Engineer: The target is a STAS domain-containing protein, and the binder is an antibody Fv. Where do they meet?

Target sequence: MVPSLQLDTRVAPGCTTLVISGECDQDDVEVLEQALTVVVEGSSPVLIVDVSRLLFGDSVLLHFLLSAQRAQTAAGGRLEVRGPLAPAVERLLRETGTYEAFTVTGAGDAA

Starting Fv: VH: QVQLQESGPGLVKPSETLSLTCTVSGFSVSTYFWHWVRQAPGKGLEWLGVIFDRIFSAYNTPFTSRLTISVDTSKNQFSLKLSSVTAADTAVYYCAREFFLYFDHWGQGTLVTVSS VL: EIVLTQSPDFQSVTPKEKVTITCRASQSVKTGLHWYQQKPDQSPKLLIKHASTLHSGIPSRFSGSGSGTDFTLTINSLEAEDAATYYCQQTYSSPWTFGQGTKLEIK

Folding the sequences together gives this model.
């Protein structure tokens, strides 16, 4: 059975990493809403959202990523989406036309 | 504190373009998802569409050919243009801020009447 | 498109009564359903988010429950200022849709 969403926060000097694993859907909105509030209030120059272990995401994931990126940019920082992206996650970003709005790293790991 | 204010003409002639602006104060217009919702007199709420900066937009299916939502970061505003209007487009138009899939702030609404 | 059907359309109620309003989705929206209150000539106001989470500043007499297709808004011990129209909204799937509304009036 695939586990529900798990989120782990790792803080280092100048860099915060949010590791998101499992599946991201509407049942996970409160966890992601709280994480987004922390991002909006925080000030790390670099935020890494590591989705390399995320198997599925829907509009909840997209809303989180776009909002977090804008909050980070508004604070003078940057956001990186760290792959590799599962096929469902890559399809979400490409079909909504938002893939190019992100700095995505590790996307070619499968190769 | 976040405040939203709709502005624009209250009367539009049939076949013309309805144009509204939402002025945002308290937050940068670039930071959140912003929506337009309308309500015909005596009727329920109808979602029109959403914009996130210059990155993402989506429109309710009946409006995809005639609705454009845009953002102007220099004025901290976002706007609606609805072309080829008819009497069926008469409604109170609301702008709204989305925080994580719900609308936590609404403008006061502005009535637009489509009439000759 | 996901259709939300509220019940009842209209209810005349007495203060201090418990009031229950239902919202049924045409397909599962999981917990992606929210409740709004709209008083005459006013903008909608968020009451309940994500099916059951009370929004900040909303009185505790309001509560929400449900997931999937069947959702309930409950007002425990109705007060006079609760006379309004109530809407459910789903944000599970685009296009986002609202229920047709439930109007509560005080007897």
């Amino acid at each position: 059975m695939v586990p529900s969403l798990q989120l782990d926060t790792r803080v280092a000097p100048g860099c915060t990493t949010l590791v998101i694993s499992g599946e991201c859907d509407q049942d996970d909105v409160e966890v992601l809403e709280q994480a987004l509030t922390v991002v909006v209030e925080g000030s790390s120059p670099v935020l890494i959202v590591d989705v390399s272990r995320l198997l599925f995401g829907d509009s909840v994931l997209l809303h989180f990523l776009l909002s977090a990126q804008r909050a980070q940019t508004a604070a003078g920082g940057r956001l990186e989406v760290r792959g590799p992206l599962a096929p469902a996650v890559e399809r979400l970003l490409r079909e909504t036309g938002t893939y190019e709005a992100f700095t995505v790293t590790g996307a070619g790991d499968a190769a | 504190q976040v405040q939203l204010q709709e502005s624009g003409p209250g009367l539009v002639k049939p076949s013309e373009t309805l144009s509204l602006t939402c002025t945002v104060s308290g937050f940068s217009v670039s930071t959140y998802f912003w929506h337009w919702v309308r309500q015909a007199p005596g009727k329920g709420l109808e979602w029109l569409g959403v914009i996130f900066d210059r990155i993402f937009s989506a429109y309710n299916t009946p409006f995809t050919s005639r609705l454009t939502i845009s953002v102007d970061t220099s004025k901290n505003q976002f706007s609606l243009k609805l072309s080829s209007v008819t009497a069926a487009d008469t409604a109170v138009y609301y702008c709204a801020r989305e925080f994580f899939l719900y609308f936590d702030h609404w403008g006061q609404g502005t009535l637009v009447t489509v009439s000759s | 498109e996901i259709v939300l059907t509220q019940s009842p359309d209209f209810q005349s109620v007495t203060p201090k009564e418990k009031v229950t309003i239902t919202c049924r989705a045409s397909q599962s929206v999981k917990t992606g359903l929210h409740w709004y209150q709209q008083k005459p000539d006013q903008s909608p106001k968020l009451l309940i988010k994500h099916a059951s989470t009370l929004h900040s500043g909303i009185p505790s007499r309001f509560s929400g429950s449900g997931s999937g297709t069947d959702f309930t808004l409950t007002i425990n011990s109705l007060e006079a200022e609760d006379a309004a129209t109530y809407y459910c909204q789903q944000t599970y799937s685009s296009p986002w849709t609202f229920g047709q509304g439930t109007k509560l009036e005080i007897k």

Analyst: At a mostly helical surface, where hydrophobic side chains lie among charged ones, beside an acidic loop. Every structure and outcome here is a computational prediction, and none is an experimental measurement. HC and LC mark the binder's heavy and light chains, each numbered sequentially.

Engineer: How does the first candidate do, with HC Phe33 to Thr and HC Phe100 to Trp?

Analyst: It scores far below the starting design, our initial reference. There, HC Phe33 in CDR-H1 rests against target His63 and Leu66, while HC Phe100 in CDR-H3 nestles among target Val29, Leu32, Glu33, Leu36, Val60, His63 and Phe64. The candidate has no reliable pose. Threonine may be too small or tryptophan too bulky, but their effects cannot be separated.

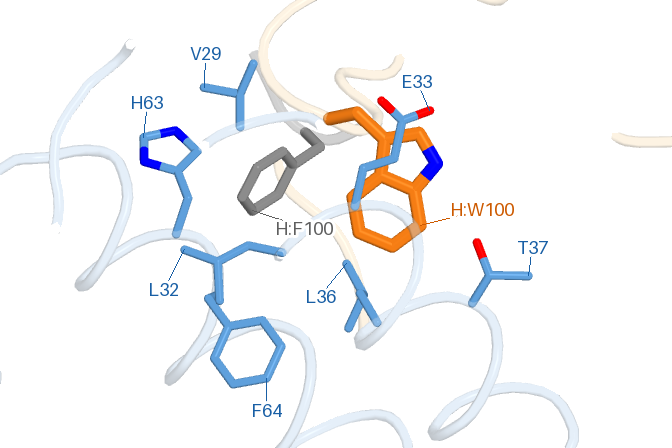
HC Phe100 to Trp, overlaid on the reference pose near target Leu32, Leu36 and Phe64, with the old side chain gray, the new one orange and the target blue. The close-ups each come from a single predicted structure, whose polar contacts are dashed; the discussion ignores those that don't recur across predictions.

Engineer: What about HC Tyr102 to His, LC Thr91 to Asn and LC Trp96 to Thr?

Analyst: That set underperforms badly in silico. In the reference, these CDR3 residues meet polar groups: HC Tyr102 hydrogen-bonds to target Glu33, the LC Thr91 backbone bonds to target Gln26, and LC Trp96 grazes target His63. The replacements cannot be placed with confidence, though the shorter histidine might fall short of the glutamate.

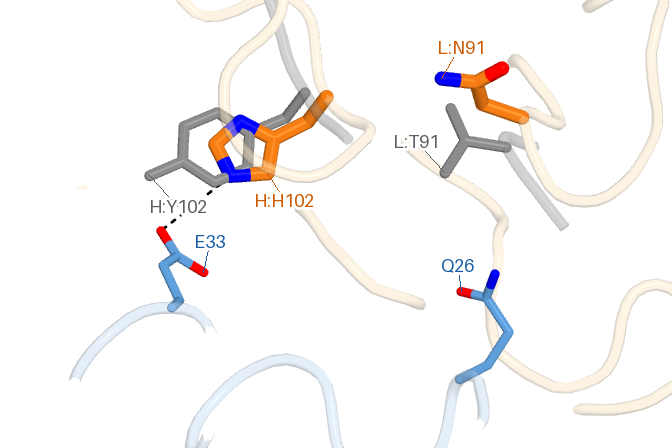
HC Tyr102 to His and LC Thr91 to Asn, with target Gln26 and Glu33.

Engineer: And HC Phe99 to His with HC Phe100 to His?

Analyst: It is predicted to bind far worse. HC Phe99 normally lies against target Glu33 and Leu36, beside the patch that HC Phe100 fills. No dependable pose emerges, but polar imidazoles plausibly make poor partners for that largely hydrophobic surface.

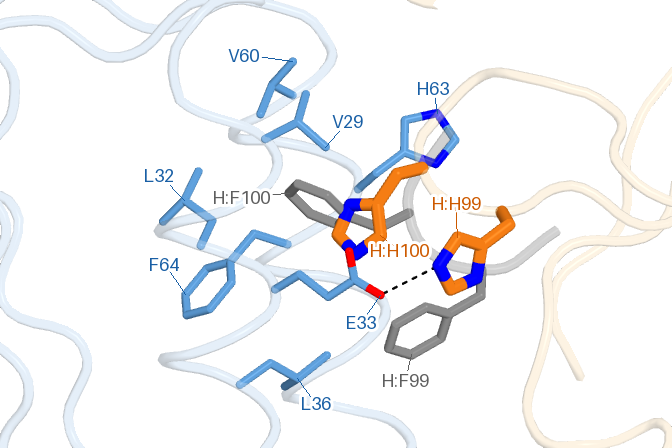
HC Phe99 to His and HC Phe100 to His, near target Glu33, Leu36 and Phe64.

Engineer: Suppose the swaps are HC Phe33 to Tyr and HC Phe56 to His.

Analyst: The result is far inferior by the score. Both original rings touch target Leu66, and HC Phe56 in CDR-H2 also reaches target Thr98. Adding polar groups around a leucine may be costly, although the new contacts are uncertain and neither swap is isolated.

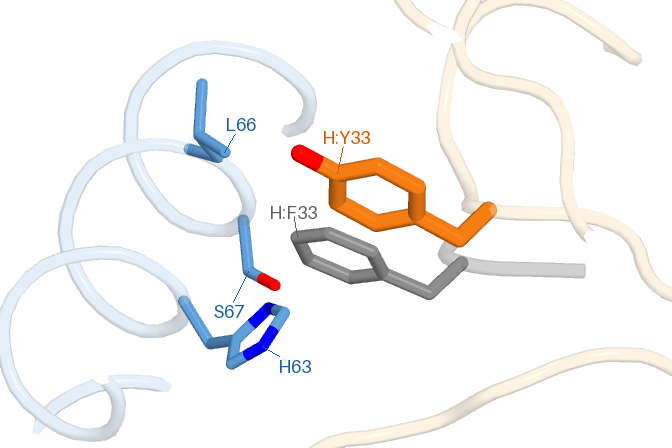
HC Phe33 to Tyr, with target His63, Leu66 and Ser67.

Engineer: What does HC Ser30 to Arg do alone?

Analyst: It scores below the reference. This CDR-H1 serine hydrogen-bonds through its backbone to target Arg70. Arginine could in principle keep that bond, but it brings one positive charge near another. Without a trustworthy pose, repulsion is only a possible explanation.

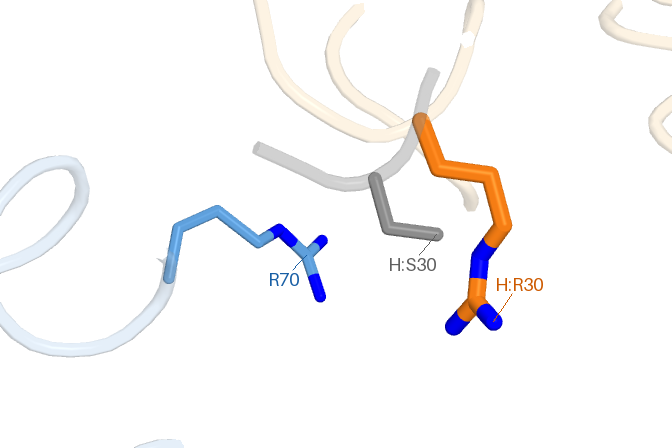
HC Ser30 to Arg, beside target Arg70.

Engineer: How about HC Phe99 to Val plus LC Lys30 to Ile?

Analyst: Predicted binding is worse. LC Lys30 in CDR-L1 lies along target Asp25 and Asp27, forming a salt bridge with Asp25. Isoleucine cannot pair with that charge, and valine offers less surface than HC Phe99 does to target Glu33 and Leu36. Either loss could matter, and the candidate's placement is unresolved.

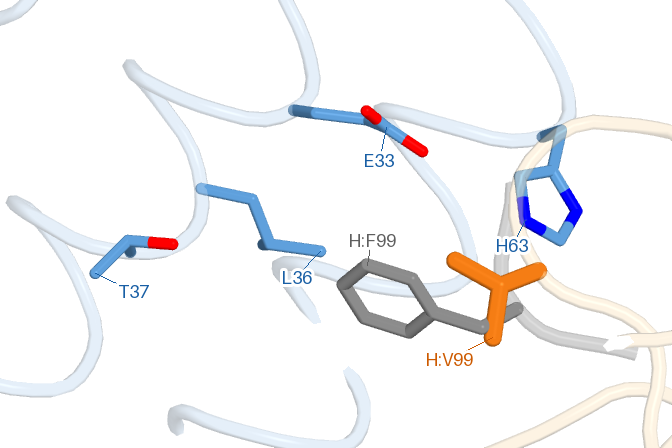
HC Phe99 to Val, near target Glu33, Leu36 and Thr37.

Engineer: And LC Lys30 to Ala by itself?

Analyst: It scores far below the reference, which is still the starting design. Alanine has neither the charge nor the reach to engage target Asp25 and Asp27 as lysine does, and no convincing pose remains. This single swap suggests that the lysine anchors the binder to the acidic loop.

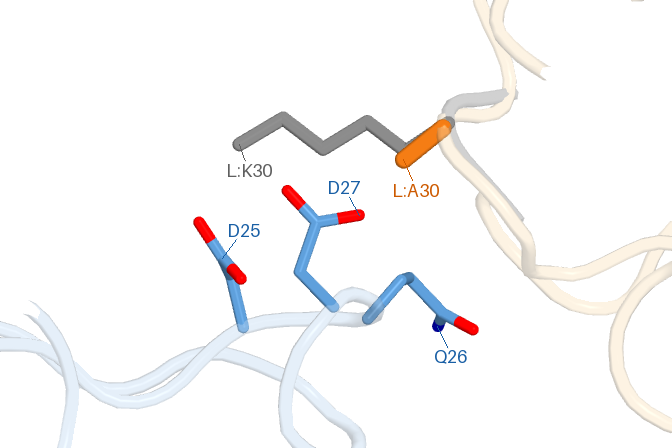
LC Lys30 to Ala, overlaid on the reference pose beside target Asp25, Gln26 and Asp27.

Engineer: What happens with HC Phe100 to Leu and LC Ser94 to Tyr?

Analyst: This candidate outperforms the reference in silico and replaces it. HC Leu100 keeps the phenylalanine's partners except target Leu36. In CDR-L3, where the serine has no stable contact, LC Tyr94 hydrogen-bonds to target His63, and LC Trp96 now settles against that histidine too. A better hydrophobic fit or the added bond could explain the gain.

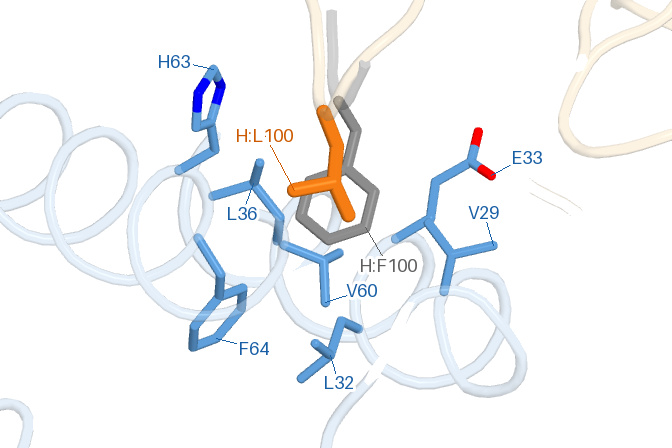
HC Phe100 to Leu, among target Val29, Leu32, Val60 and Phe64.

Engineer: From there, what about HC Thr31 to Val, HC Phe52 to Leu and LC His55 to Phe?

Analyst: The trio is superior by the score and carries forward. HC Val31 keeps the threonine's contact with target Arg70 and adds Ala71, a suitable neighbour for a methyl group. HC Leu52 covers target Leu66 and Arg70 as phenylalanine does, and the HC Ser30 backbone bond to Arg70, seen at the start, reappears. LC position 55 makes no lasting target contact either way. No single swap can take the credit.

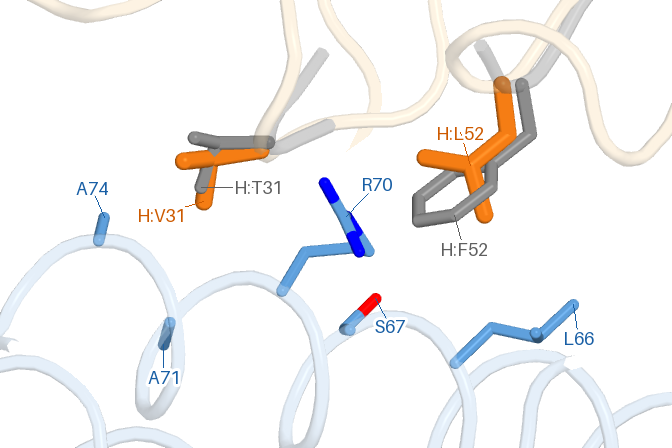
HC Phe52 to Leu and HC Thr31 to Val, near target Leu66, Arg70 and Ala71.

Engineer: How does HC Leu101 to Thr fare?

Analyst: It is predicted to bind worse. This CDR-H3 leucine sits against target Val60 and His63, whereas threonine touches Ser59 and Val60. HC Leu100 also loses target Val29 and Val60, and LC Thr31 loses its bond to the target Gln26 backbone. HC Asp53 and Glu98 gain contacts, but HC Arg54 approaches the like charge of target Arg70. The leucine probably helps seat the whole loop.

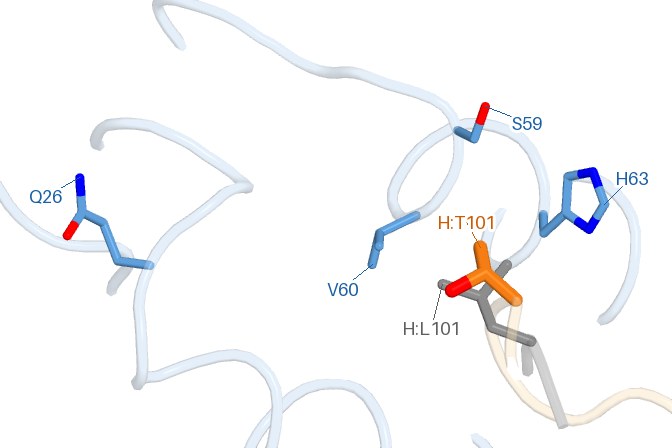
HC Leu101 to Thr, near target Ser59, Val60 and His63.

Engineer: And HC Phe33 to Met, HC Ile55 to Val and LC Tyr94 to Ala?

Analyst: Together they underperform in silico. Methionine retains target His63 and Leu66, but valine only brushes target Ala101, which isoleucine presses against, and alanine gives up the bond to His63. LC Lys49 gains contact with target Glu33, while HC Arg54 again nears target Arg70. Looser packing may contribute, though the cause is not isolated.

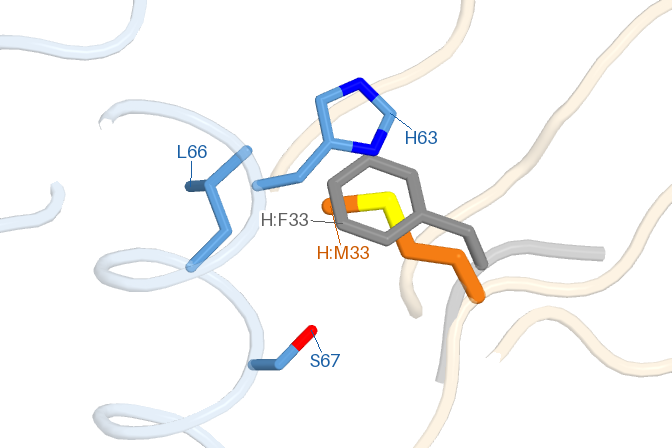
HC Phe33 to Met, with target His63, Leu66 and Ser67.

Engineer: What if HC Ile55 to Val comes with HC Arg54 to Asp?

Analyst: That CDR-H2 pair scores above the reference and becomes the new one. Here valine keeps the contact with target Ala101, although the HC Ser30 bond to target Arg70 disappears. Neither residue at HC position 54 steadily touches the target, so direct contacts do not explain the gain. Trading a positive charge for a negative one in the vicinity of Arg70 may help.

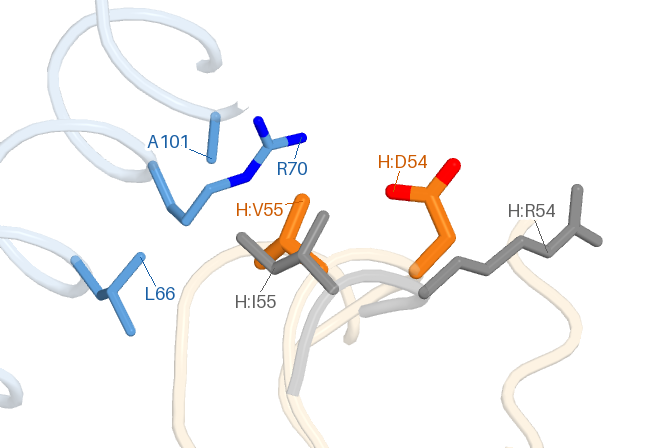
HC Ile55 to Val and HC Arg54 to Asp, with target Leu66, Arg70 and Ala101.

Engineer: What about HC Trp34 to Met?

Analyst: It is predicted to bind better, and the swap is kept. Neither side chain at this CDR-H1 position engages the target consistently, and HC Phe56 loses its contact with target Thr98. The contacts leave this improvement unexplained.

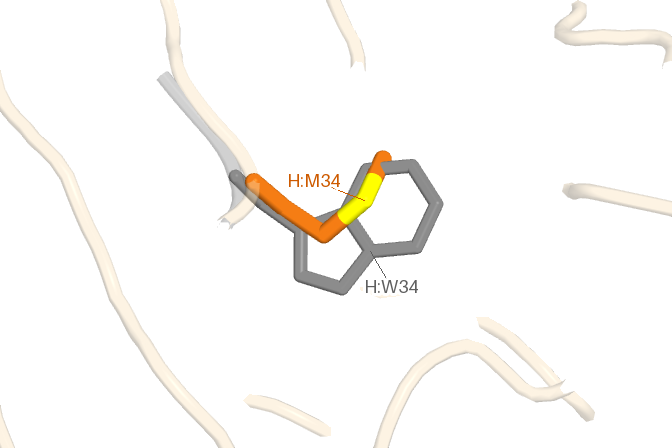
HC Trp34 to Met, with no target residue close enough to be drawn.

Engineer: How do HC Phe33 to Met, LC Lys30 to Arg and LC Trp96 to Asn compare?

Analyst: They are far inferior by the score. Methionine again holds target His63 and Leu66. Arginine preserves the salt bridge to target Asp25 but touches Gln26 instead of Asp27, and asparagine lets go of His63. Hydrogen bonds from LC His50 to target Glu33 and from LC Thr91 to target Gln26 vanish, though HC Phe56 regains target Thr98. This suggests a disturbed LC interface that the salt bridge alone cannot rescue.

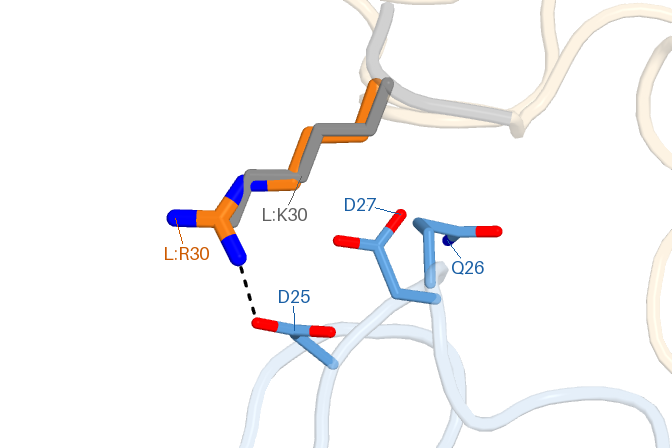
LC Lys30 to Arg, beside target Asp25, Gln26 and Asp27.

Engineer: And LC Tyr94 to Ser, restoring the starting residue?

Analyst: It scores about level, so the reference keeps tyrosine. Serine loses the hydrogen bond to target His63, which appears dispensable here. That points toward HC Leu100 as the source of the earlier paired gain, although the background now differs.

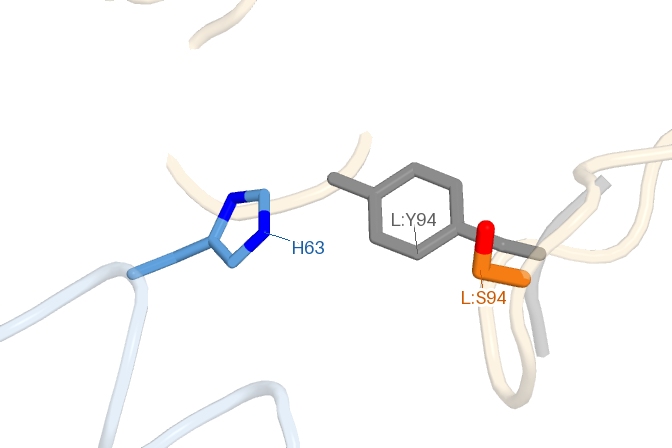
LC Tyr94 to Ser, with target His63.

Engineer: Which design is best overall?

Analyst: The reference that ends with HC Trp34 to Met. It also carries HC Val31, Leu52, Asp54, Val55 and Leu100, with LC Phe55 and Tyr94. It scores far above the start, and its interface is confidently predicted.

Final Fv: VH: QVQLQESGPGLVKPSETLSLTCTVSGFSVSVYFMHWVRQAPGKGLEWLGVILDDVFSAYNTPFTSRLTISVDTSKNQFSLKLSSVTAADTAVYYCAREFLLYFDHWGQGTLVTVSS VL: EIVLTQSPDFQSVTPKEKVTITCRASQSVKTGLHWYQQKPDQSPKLLIKHASTLFSGIPSRFSGSGSGTDFTLTINSLEAEDAATYYCQQTYSYPWTFGQGTKLEIK

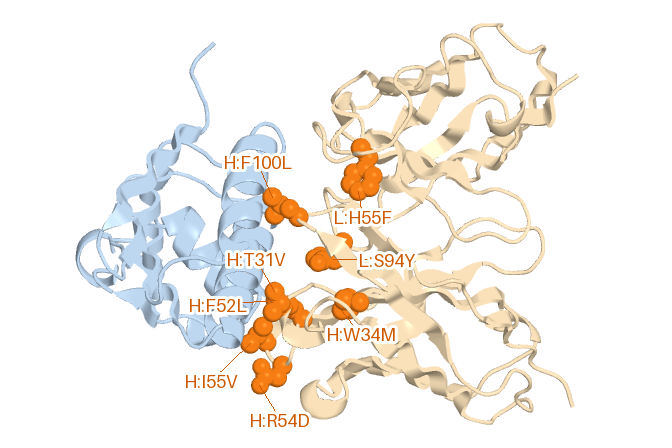
The whole final complex, with the target pale blue, the binder pale orange and side chains that differ from the start as orange spheres.

Engineer: So what does this target want from a binder?

Analyst: The predictions favor a hydrophobic CDR-H3 centre, with HC Phe99, Leu100 and Leu101 covering the patch around target Leu36, Val60 and Phe64. Beside it, they favor nonpolar HC Phe33, Leu52 and Phe56 around target Leu66, and compact aliphatic residues at HC positions 31 and 55 against target Ala71 and Ala101.

Around that centre, the favored design pairs LC Lys30 with target Asp25, LC Lys49 with target Glu33, and HC Asp53 with target Arg70, while keeping hydrogen bonds to target Gln26, Glu30, Glu33 and His63.

Single swaps argue against alanine at LC position 30, threonine at HC position 101 and arginine at HC position 30. Combined swaps warn, less conclusively, against polar rings on the hydrophobic patches, tryptophan at HC position 100, and replacing HC Phe33 or LC Trp96.